# Side-chain edits in a nanobody designed against a streptococcal chromosome assembly-related protein

The target was the chromosome assembly-related protein from Streptococcus, or possibly one domain of it.

Target sequence: MMNLKYFKSLSLITLLSLSAFAGTYQAKTYADDTTHSSSLNINVKSVEKKLADADKEAEPIYSKMDKIQKRIKTIRADKLTSYEKSLTKKINTLNEKHQQLLETFYSQLGDKRWHSKTEALDLVSKSNLSHSDKSQLNSYFKDYYTYQRELNQKYHNFKKLTRSQENKLKTLTQKADAIYKKHGITKDILKAYYAQKGMKAD

Starting nanobody (VHH), numbered sequentially along the chain: EVQLVESGGGLVQPGGSLTLSCAASGFAFSSYAMAWYRQAPGKKRELVAAITTDGSRLYMDSVKGRFTISRDNAKNSVYLQMNSLRAEDTAVYYCARTRPDFFKASSWGQGTLVTVSS

Predicted complex (target, then binder):
């Protein structure tokens, strides 16, 4: 059961982790049970008006957030996206070239996996493969992790360039939240409002 | 420009599963709640599931326990895992960014068609 999926380039952030995910599924999400409130009595029309008033007051803050995100997107396109495309293509070409050998190697691992170049090379050395196949796998992993390191360096440089923009988004989010609170929109009131509109909390 | 691109729709038998994805761009994704809506032929668009900025999740009664909404702020993506699908779930599904009033969404994707048929 393979395994080319383990070597396909994902979007940047997964590629910047220090590990090749060994078939970890992330379909499971994590429930937060702190949102339950069961007895608050609200006037739906009053809450709707408070929400509309808060939305109107918060509009300039959301507009500013959207402009900052557009700036981050522009920086990403300028400083990161072409490298992501190029390195993803190199990784895909590398995986295609070694597809059969990688499948054979994986078939010998059982449930063993690796999280670094060093661990991958160690597993290759301990495998039941020919010296020629081990040599090819060593070359494969050295190239793969070179491309991963290059992408990681570009990602970190991008994050450095956008740090102040990200911090501003956090501050603006807090300002937007404060506007809703000022209009009397608490988490408990929202929860009761959603329930009366036919929505159930998880 | 705000862009919301839904994918993952298709034809599935009753009792089957699908995962819908929505790729978002052009706005401060982590600062907005996200929601899935659906519109069956001849019916009004209805709120199916919503997820807040802090990760709280809400579902319409008929899908609770069968559908799971999730978000990945690092990928600017929101997902809808749909299990135990029924013919009544047949609709075009839309992803939207929302503010705390999920019932007044203003930005929509193009939609993705889910057909549940034997």
């Amino acid at each position: 059961m393979m395994n080319l999926k383990y070597f396909k380039s994902l979007s940047l952030i997964t590629l910047l982790s220090l590990s090749a995910f060994a078939g970890t599924y992330q379909a499971k999400t994590y429930a937060d049970d702190t949102t339950h409130s069961s007895s608050l009595n609200i006037n739906v029309k009053s809450v709707e008006k408070k929400l509309a008033d808060a939305d109107k007051e918060a509009e300039p803050i959301y507009s500013k957030m959207d402009k900052i995100q557009k700036r981050i997107k522009t920086i990403r396109a300028d400083k990161l996206t072409s490298y992501e495309k190029s390195l993803t293509k190199k990784i895909n070409t590398l995986n295609e070239k070694h597809q059969q050998l990688l499948e054979t190697f994986y078939s010998q691992l059982g449930d063993k996996r690796w999280h670094s170049k060093t661990e991958a090379l160690d597993l290759v050395s301990k495998s039941n493969l020919s010296h020629s196949d081990k040599s090819q796998l060593n070359s494969y992993f050295k190239d793969y992790y070179t491309y991963q390191r290059e992408l990681n360096q570009k990602y970190h440089n991008f994050k450095k360039l956008t740090r102040s923009q990200e911090n501003k988004l956090k501050t603006l989010t807090q300002k937007a939240d404060a506007i809703y609170k000022k209009h009397g929109i608490t988490k408990d009131i929202l929860k009761a409002y959603y329930a009366q509109k036919g929505m159930k909390a998880d | 420009e705000v862009q919301l691109v839904e994918s993952g729709g298709g034809l599935v038998q009753p009792g089957g599963s699908l995962t819908l994805s929505c790729a978002a761009s052009g706005f401060a994704f982590s600062s907005y709640a996200m929601a899935w809506y659906r519109q069956a032929p001849g019916k009004k668009r209805e709120l199916v599931a919503a997820i807040t900025t802090d990760g709280s999740r809400l579902y319409m009664d008929s899908v609770k326990g069968r559908f799971t909404i999730s978000r990945d702020n690092a990928k600017n993506s929101v997902y809808l895992q749909m299990n135990s699908l029924r013919a009544e779930d047949t609709a075009v599904y839309y992803c939207a960014r929302t503010r705390p009033d999920f019932f007044k969404a203003s930005s929509w994707g193009q939609g993705t068609l889910v057909t549940v048929s034997s």

All structures were predicted, and every outcome rests on a computed assessment of the modelled interface, not on a measurement.

## p.Tyr32Val

The CDR1 edit p.Tyr32Val ranked far worse than the starting design, which remained the running best. The binder's Tyr32 had rested against target Tyr62 and hydrogen-bonded to target Asp66. With valine, the nanobody could not be placed reliably. Valine is short and has no hydroxyl, so it probably could supply neither interaction.

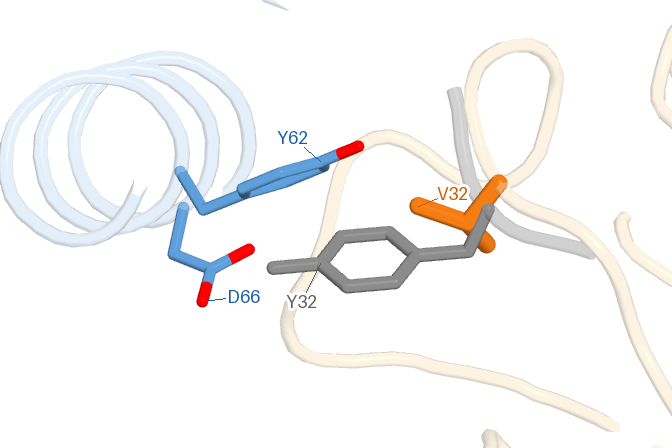
The p.Tyr32Val variant laid onto the earlier pose, with the old side chain in gray, the new one in orange and target Tyr62 and Asp66 in blue. Each close-up shows one of several predicted models, with close polar atoms joined by dashes; the text counts only contacts that most of the models share.

## p.Phe103Ser

In CDR3, p.Phe103Ser was computed to be highly unfavorable and was dropped. The phenylalanine had lain against target Tyr193, Lys197 and Met199, whereas the serine variant gave no dependable binding geometry. An aromatic ring, a lysine's hydrocarbon stem and a thioether offer a largely nonpolar surface, which a small polar residue would presumably cover poorly.

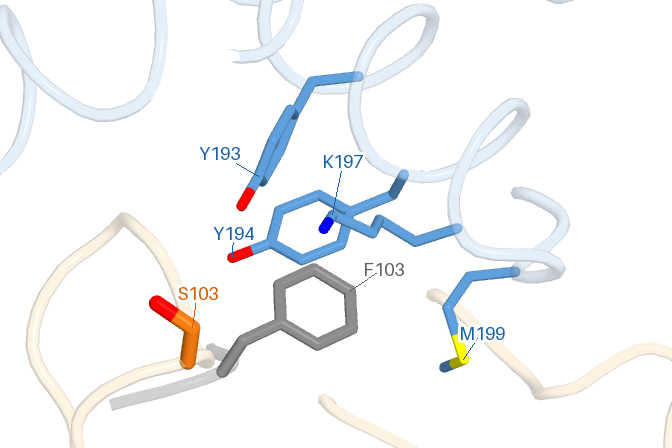
The p.Phe103Ser site with target Tyr193, Tyr194, Lys197 and Met199.

## p.Leu58Phe

The CDR2 edit p.Leu58Phe scored above the starting design and gave a new running best. Like leucine, phenylalanine contacted target Tyr194, Met199 and Ala201. Elsewhere, binder Met60 gained contact with target Gly198 and Met199, and binder Phe103 with target Tyr194. The broader, flatter side chain may have fitted the same patch more closely and helped neighboring residues settle against it.

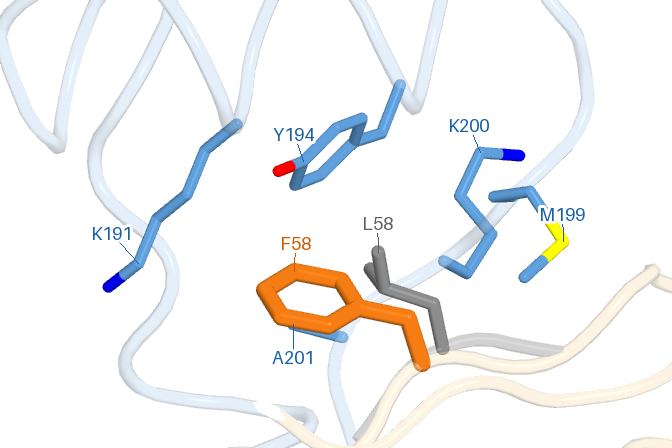
The p.Leu58Phe edit among target Lys191, Tyr194, Met199, Lys200 and Ala201.

## p.Phe58Ile

The p.Phe58Ile variant underperformed the running best by a wide margin in silico, so Phe58 stayed. Isoleucine still reached target Tyr194 and Met199, but not Ala201. The pose shifted, separating binder Met60 from target Gly198 and binder Phe103 from target Tyr194. Hydrophobic character alone thus seemed insufficient at this position.

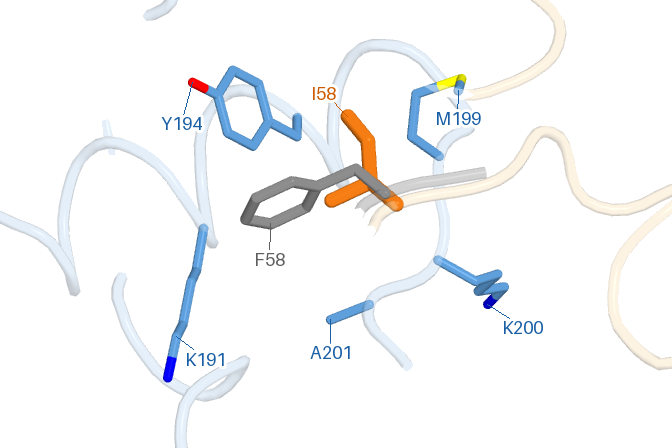
Target Lys191, Tyr194, Met199, Lys200 and Ala201 around p.Phe58Ile.

## p.Asp101Arg

Reversing a CDR3 charge with p.Asp101Arg was expected to hurt severely, and the edit was not retained. Aspartate had contacted target Leu51 and Tyr193, hydrogen-bonding to the latter. Arginine instead formed a salt bridge with target Asp177 and leaned on Leu190, while binder Met60 lost target Gly198 and Met199. The new charge pair apparently did not repay the loss of the original contacts.

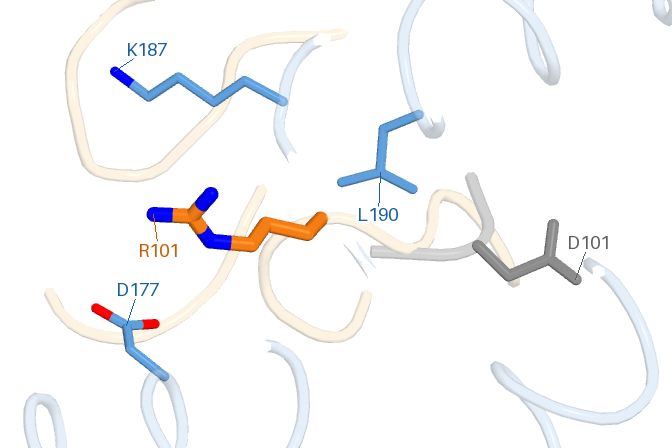
The p.Asp101Arg site with target Asp177, Lys187 and Leu190, the old binder laid onto the new pose.

## p.Asp101Trp

At the same position, p.Asp101Trp scored below the running best and was set aside. Tryptophan exchanged target Leu51 and Tyr193 for a hydrogen bond to Asp177 and packing against Tyr180, Ile185, Thr186 and Lys187. As the pose moved, binder Arg99, Pro100 and Phe102 gained contacts, but CDR1 suffered: Ala28 lost target Met65 and its backbone hydrogen bond to Asp66, and binder Tyr32 no longer packed against that aspartate. Accommodating the bulky ring may have favored one loop at another's expense.

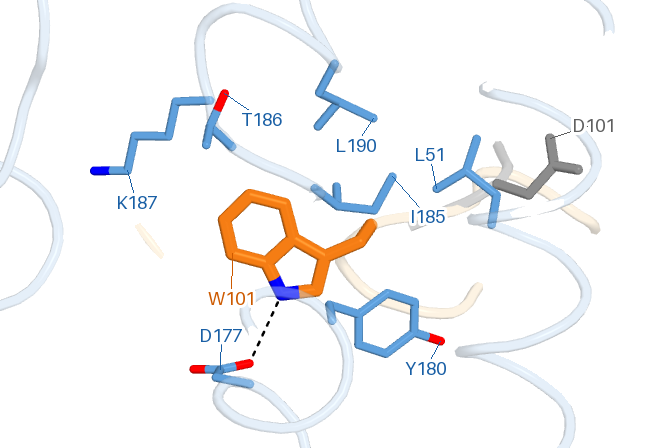
The p.Asp101Trp site with target Leu51, Asp177, Tyr180, Ile185, Thr186, Lys187 and Leu190, the old binder laid onto the new pose.

## p.Phe103Gln

The p.Phe103Gln variant ranked far worse, leaving the running best unchanged. Phe103 had by then spanned target Tyr193, Tyr194, Lys197 and Met199, and with glutamine no trustworthy complex emerged. Since glutamine is longer than serine yet also fared badly, the site probably called for a broad nonpolar surface as well as reach.

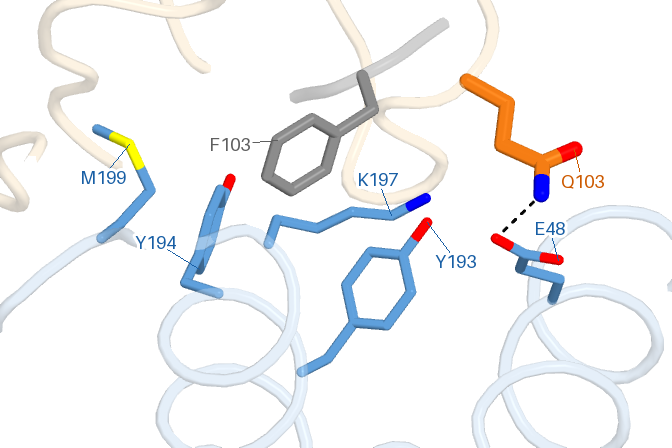
The p.Phe103Gln edit with target Glu48, Tyr193, Tyr194, Lys197 and Met199.

## p.Phe102Trp

Enlarging the adjacent CDR3 ring with p.Phe102Trp left the ranking about level, and the edit was not carried forward. Both residues contacted target Tyr194. Binder Arg99 gained packing against target Glu59, while binder Met60 lost target Gly198 and Met199, and binder Lys64 lost target Lys200. The extra ring found no new partner, which may explain the lack of benefit.

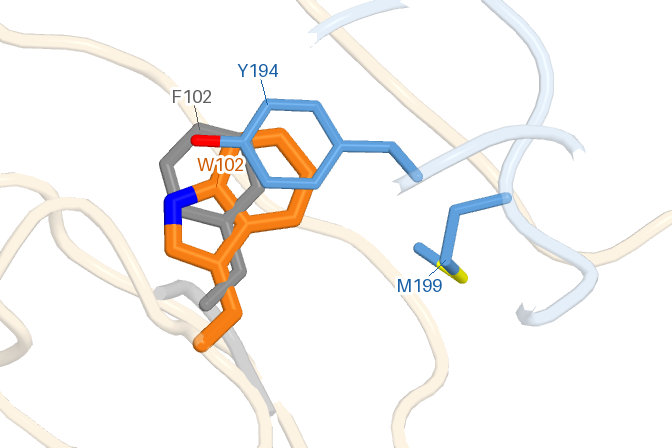
Target Tyr194 and Met199 beside p.Phe102Trp.

## p.Ala28Arg + p.Ser31Asn + p.Phe102Tyr

Together, p.Ala28Arg + p.Ser31Asn + p.Phe102Tyr scored far below the running best and were discarded. Binder Ala28 and Ser31 had both touched target Met65, with hydrogen bonds from the Ala28 backbone to target Asp66 and from Ser31 to target Thr173. Binder Phe102 had met target Tyr194. The variant's placement was too uncertain to assign new contacts. Larger residues may have crowded CDR1 against the target helices, but no single edit could be blamed.

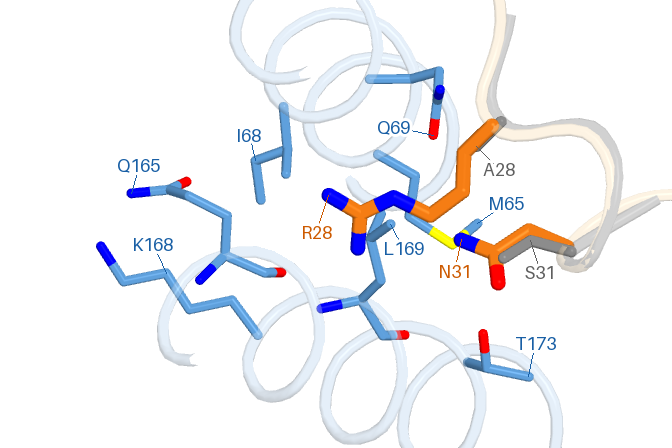
The p.Ala28Arg + p.Ser31Asn edits laid onto the earlier pose, with target Met65, Ile68, Gln69, Gln165, Lys168, Leu169 and Thr173.

## p.Ala33Phe

The CDR1 edit p.Ala33Phe was computed to be favorable and joined Phe58 in the running best. Alanine had made no consistent target contact, and phenylalanine only grazed target Tyr194. Binder Arg99 gained packing against target Glu59, and binder Met60 lost target Gly198 and Met199. These small changes did not explain the improvement.

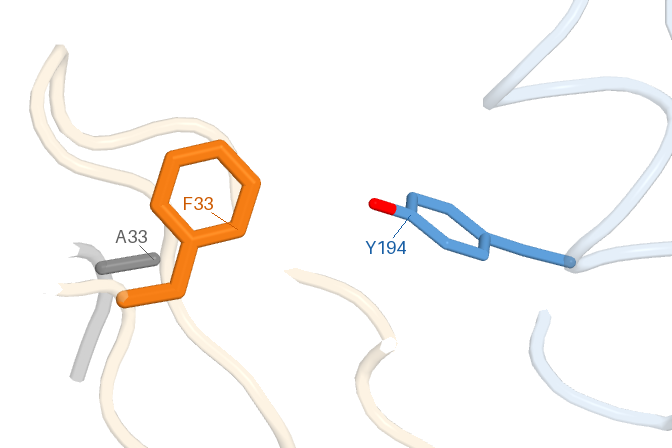
The p.Ala33Phe edit with target Tyr194.

## p.Phe58Asp

Introducing a charge through p.Phe58Asp was expected to hurt greatly, and the running best stood. In that design, Phe58 lay against target Lys191, Tyr194, Met199, Lys200 and Ala201. With aspartate, the prediction settled on no reliable arrangement. Despite the nearby lysines, stripping water from a carboxylate beside tyrosine and methionine was probably too costly.

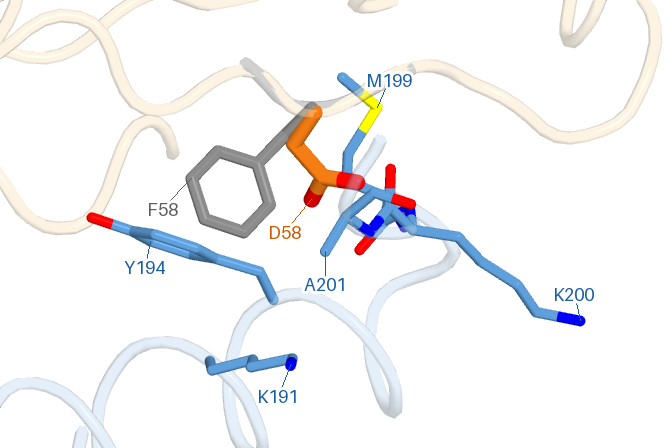
The p.Phe58Asp variant laid onto the earlier pose, with target Lys191, Tyr194, Met199, Lys200 and Ala201.

## p.Tyr59Met + p.Arg99Lys + p.Phe103Tyr

The combination p.Tyr59Met + p.Arg99Lys + p.Phe103Tyr underperformed in silico and was not kept. In CDR2, Met59 preserved the backbone hydrogen bond to target Lys200 but lost tyrosine's contact with Asp202. In CDR3, Lys99 retained target Tyr62 but lost arginine's salt bridge to Glu59 and hydrogen bond to the Asp55 backbone, suggesting that charge alone could not replace the guanidinium group. Binder Tyr103 held target Tyr194 and Lys197 but released Tyr193 and Met199.

Elsewhere, binder Asp101 lost target Tyr193, and binder Phe58 lost target Lys200. New backbone hydrogen bonds from binder Asp61 and Phe102 apparently did not compensate. The effects of the individual edits could not be separated.

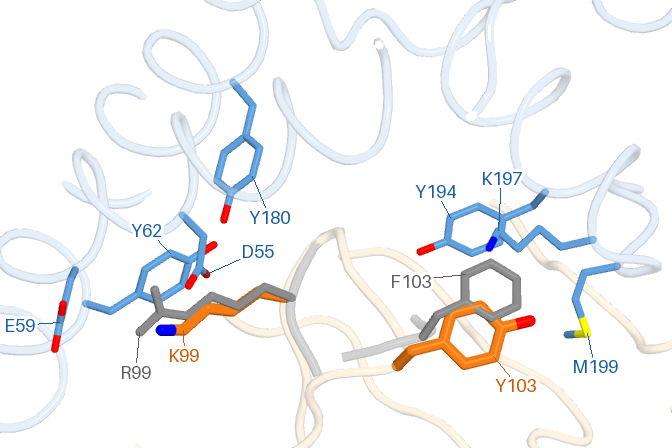
The p.Arg99Lys + p.Phe103Tyr edits with target Asp55, Glu59, Tyr62, Tyr180, Tyr194, Lys197 and Met199.

## p.Phe58Leu

The reversion p.Phe58Leu ranked worse than the running best, so phenylalanine was retained. Leucine kept target Tyr194, Met199 and Ala201 but did not reach Lys191 or Lys200, and binder Asp54 lost its salt bridge with target Lys187. This agreed with the earlier comparison of these two residues and suggested that the ring's wider coverage gave it the advantage over leucine.

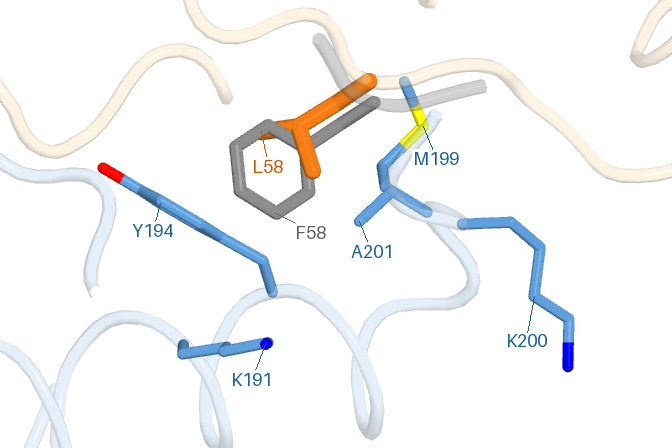
The p.Phe58Leu site with target Lys191, Tyr194, Met199, Lys200 and Ala201.

## p.Ser31Gly + p.Phe102Ile + p.Ala105Pro

The variant p.Ser31Gly + p.Phe102Ile + p.Ala105Pro outperformed the running best in silico, and all three edits were carried forward. Gly31 gave up serine's hydrogen bond to target Thr173 and only brushed Tyr62, Met65 and Thr173. Binder Ile102 preserved the contact with target Tyr194, while CDR3 position 105 had no persistent target partner before or after. Binder Lys64 gained packing against target Asp202, and binder Arg99 lost its packing against target Glu59.

The contacts offered no clear explanation. Glycine permits unusual backbone angles and proline restricts the backbone, so loop shape may have mattered, but no edit could be credited alone.

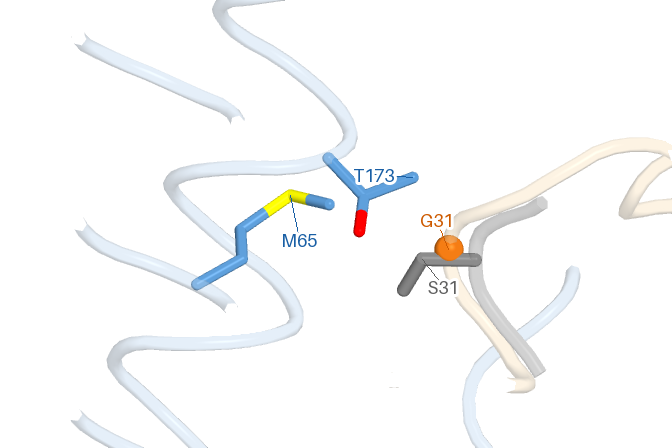
The p.Ser31Gly edit with target Met65 and Thr173.

## p.Phe58Thr

The p.Phe58Thr variant scored about the same as the running best and did not replace it. Of the ring's packing partners, threonine kept only target Met199, but it added a hydrogen bond to the backbone of target Lys200. Binder Asp61 lost its salt bridge to that lysine, and binder Lys64 moved its packing from target Asp202 to Lys200. A neutral hydroxyl that bonds to the backbone may have offset the lost surface, an option unavailable to the similarly branched isoleucine.

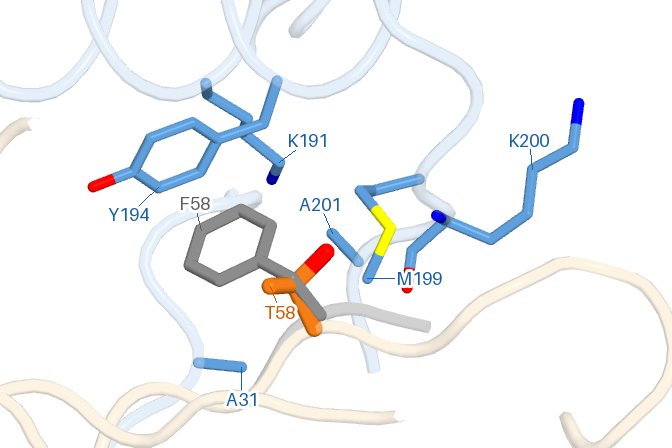
Target Ala31, Lys191, Tyr194, Met199, Lys200 and Ala201 around p.Phe58Thr.

## p.Ser30Gln

In CDR1, p.Ser30Gln was computed to be roughly neutral and was not adopted. Serine had no stable contact with the target, and glutamine only skimmed target Glu166 and Leu169. The position probably lay at the rim of the interface, where a longer polar side chain could remain mostly in water.

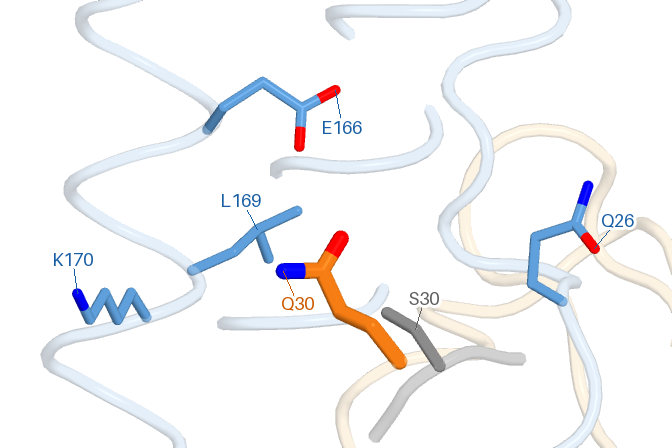
The p.Ser30Gln edit with target Gln26, Glu166, Leu169 and Lys170.

## The resulting design and the target's predicted preferences

The best design overall carried p.Ser31Gly + p.Ala33Phe + p.Leu58Phe + p.Phe102Ile + p.Ala105Pro. It ranked far better than the starting design, and its interface was predicted with confidence.

Final sequence: EVQLVESGGGLVQPGGSLTLSCAASGFAFSGYFMAWYRQAPGKKRELVAAITTDGSRFYMDSVKGRFTISRDNAKNSVYLQMNSLRAEDTAVYYCARTRPDIFKPSSWGQGTLVTVSS

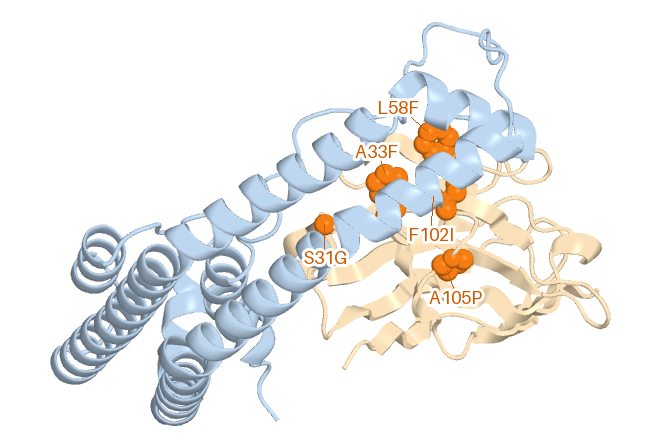
The whole final complex, with the target in pale blue, the binder in pale orange and side chains that differ from the start as orange spheres.

The predictions favored a binder whose CDR3 covered the helical surface around target Tyr193 and Tyr194. This involved Pro100, a short hydrogen-bonding aspartate at 101 and a nonpolar ring at 103. Binder position 102 was more permissive, accepting tryptophan and, alongside other edits, isoleucine.

In CDR2, Arg57 and Tyr59 made backbone hydrogen bonds with target Asp202 and Lys200, respectively. Between them, binder position 58 did best with a broad phenylalanine ring or a hydrogen-bonding threonine. On the target's acidic helix, the models favored binder Tyr32, with its ring and hydroxyl, against target Tyr62 and Asp66. Binder Arg99 paired with target Glu59, although its replacement was tested only in combination. Binder Phe33 and the grouping of Gly31, Ile102 and Pro105 were expected to help, for reasons the contacts left open.

The predictions disfavored valine at binder position 32, serine or glutamine at 103, arginine or tryptophan at 101, and isoleucine, aspartate or, less severely, leucine at 58. As the edits at 101 illustrated, new contacts were not expected to strengthen binding when they displaced those already anchoring the loops.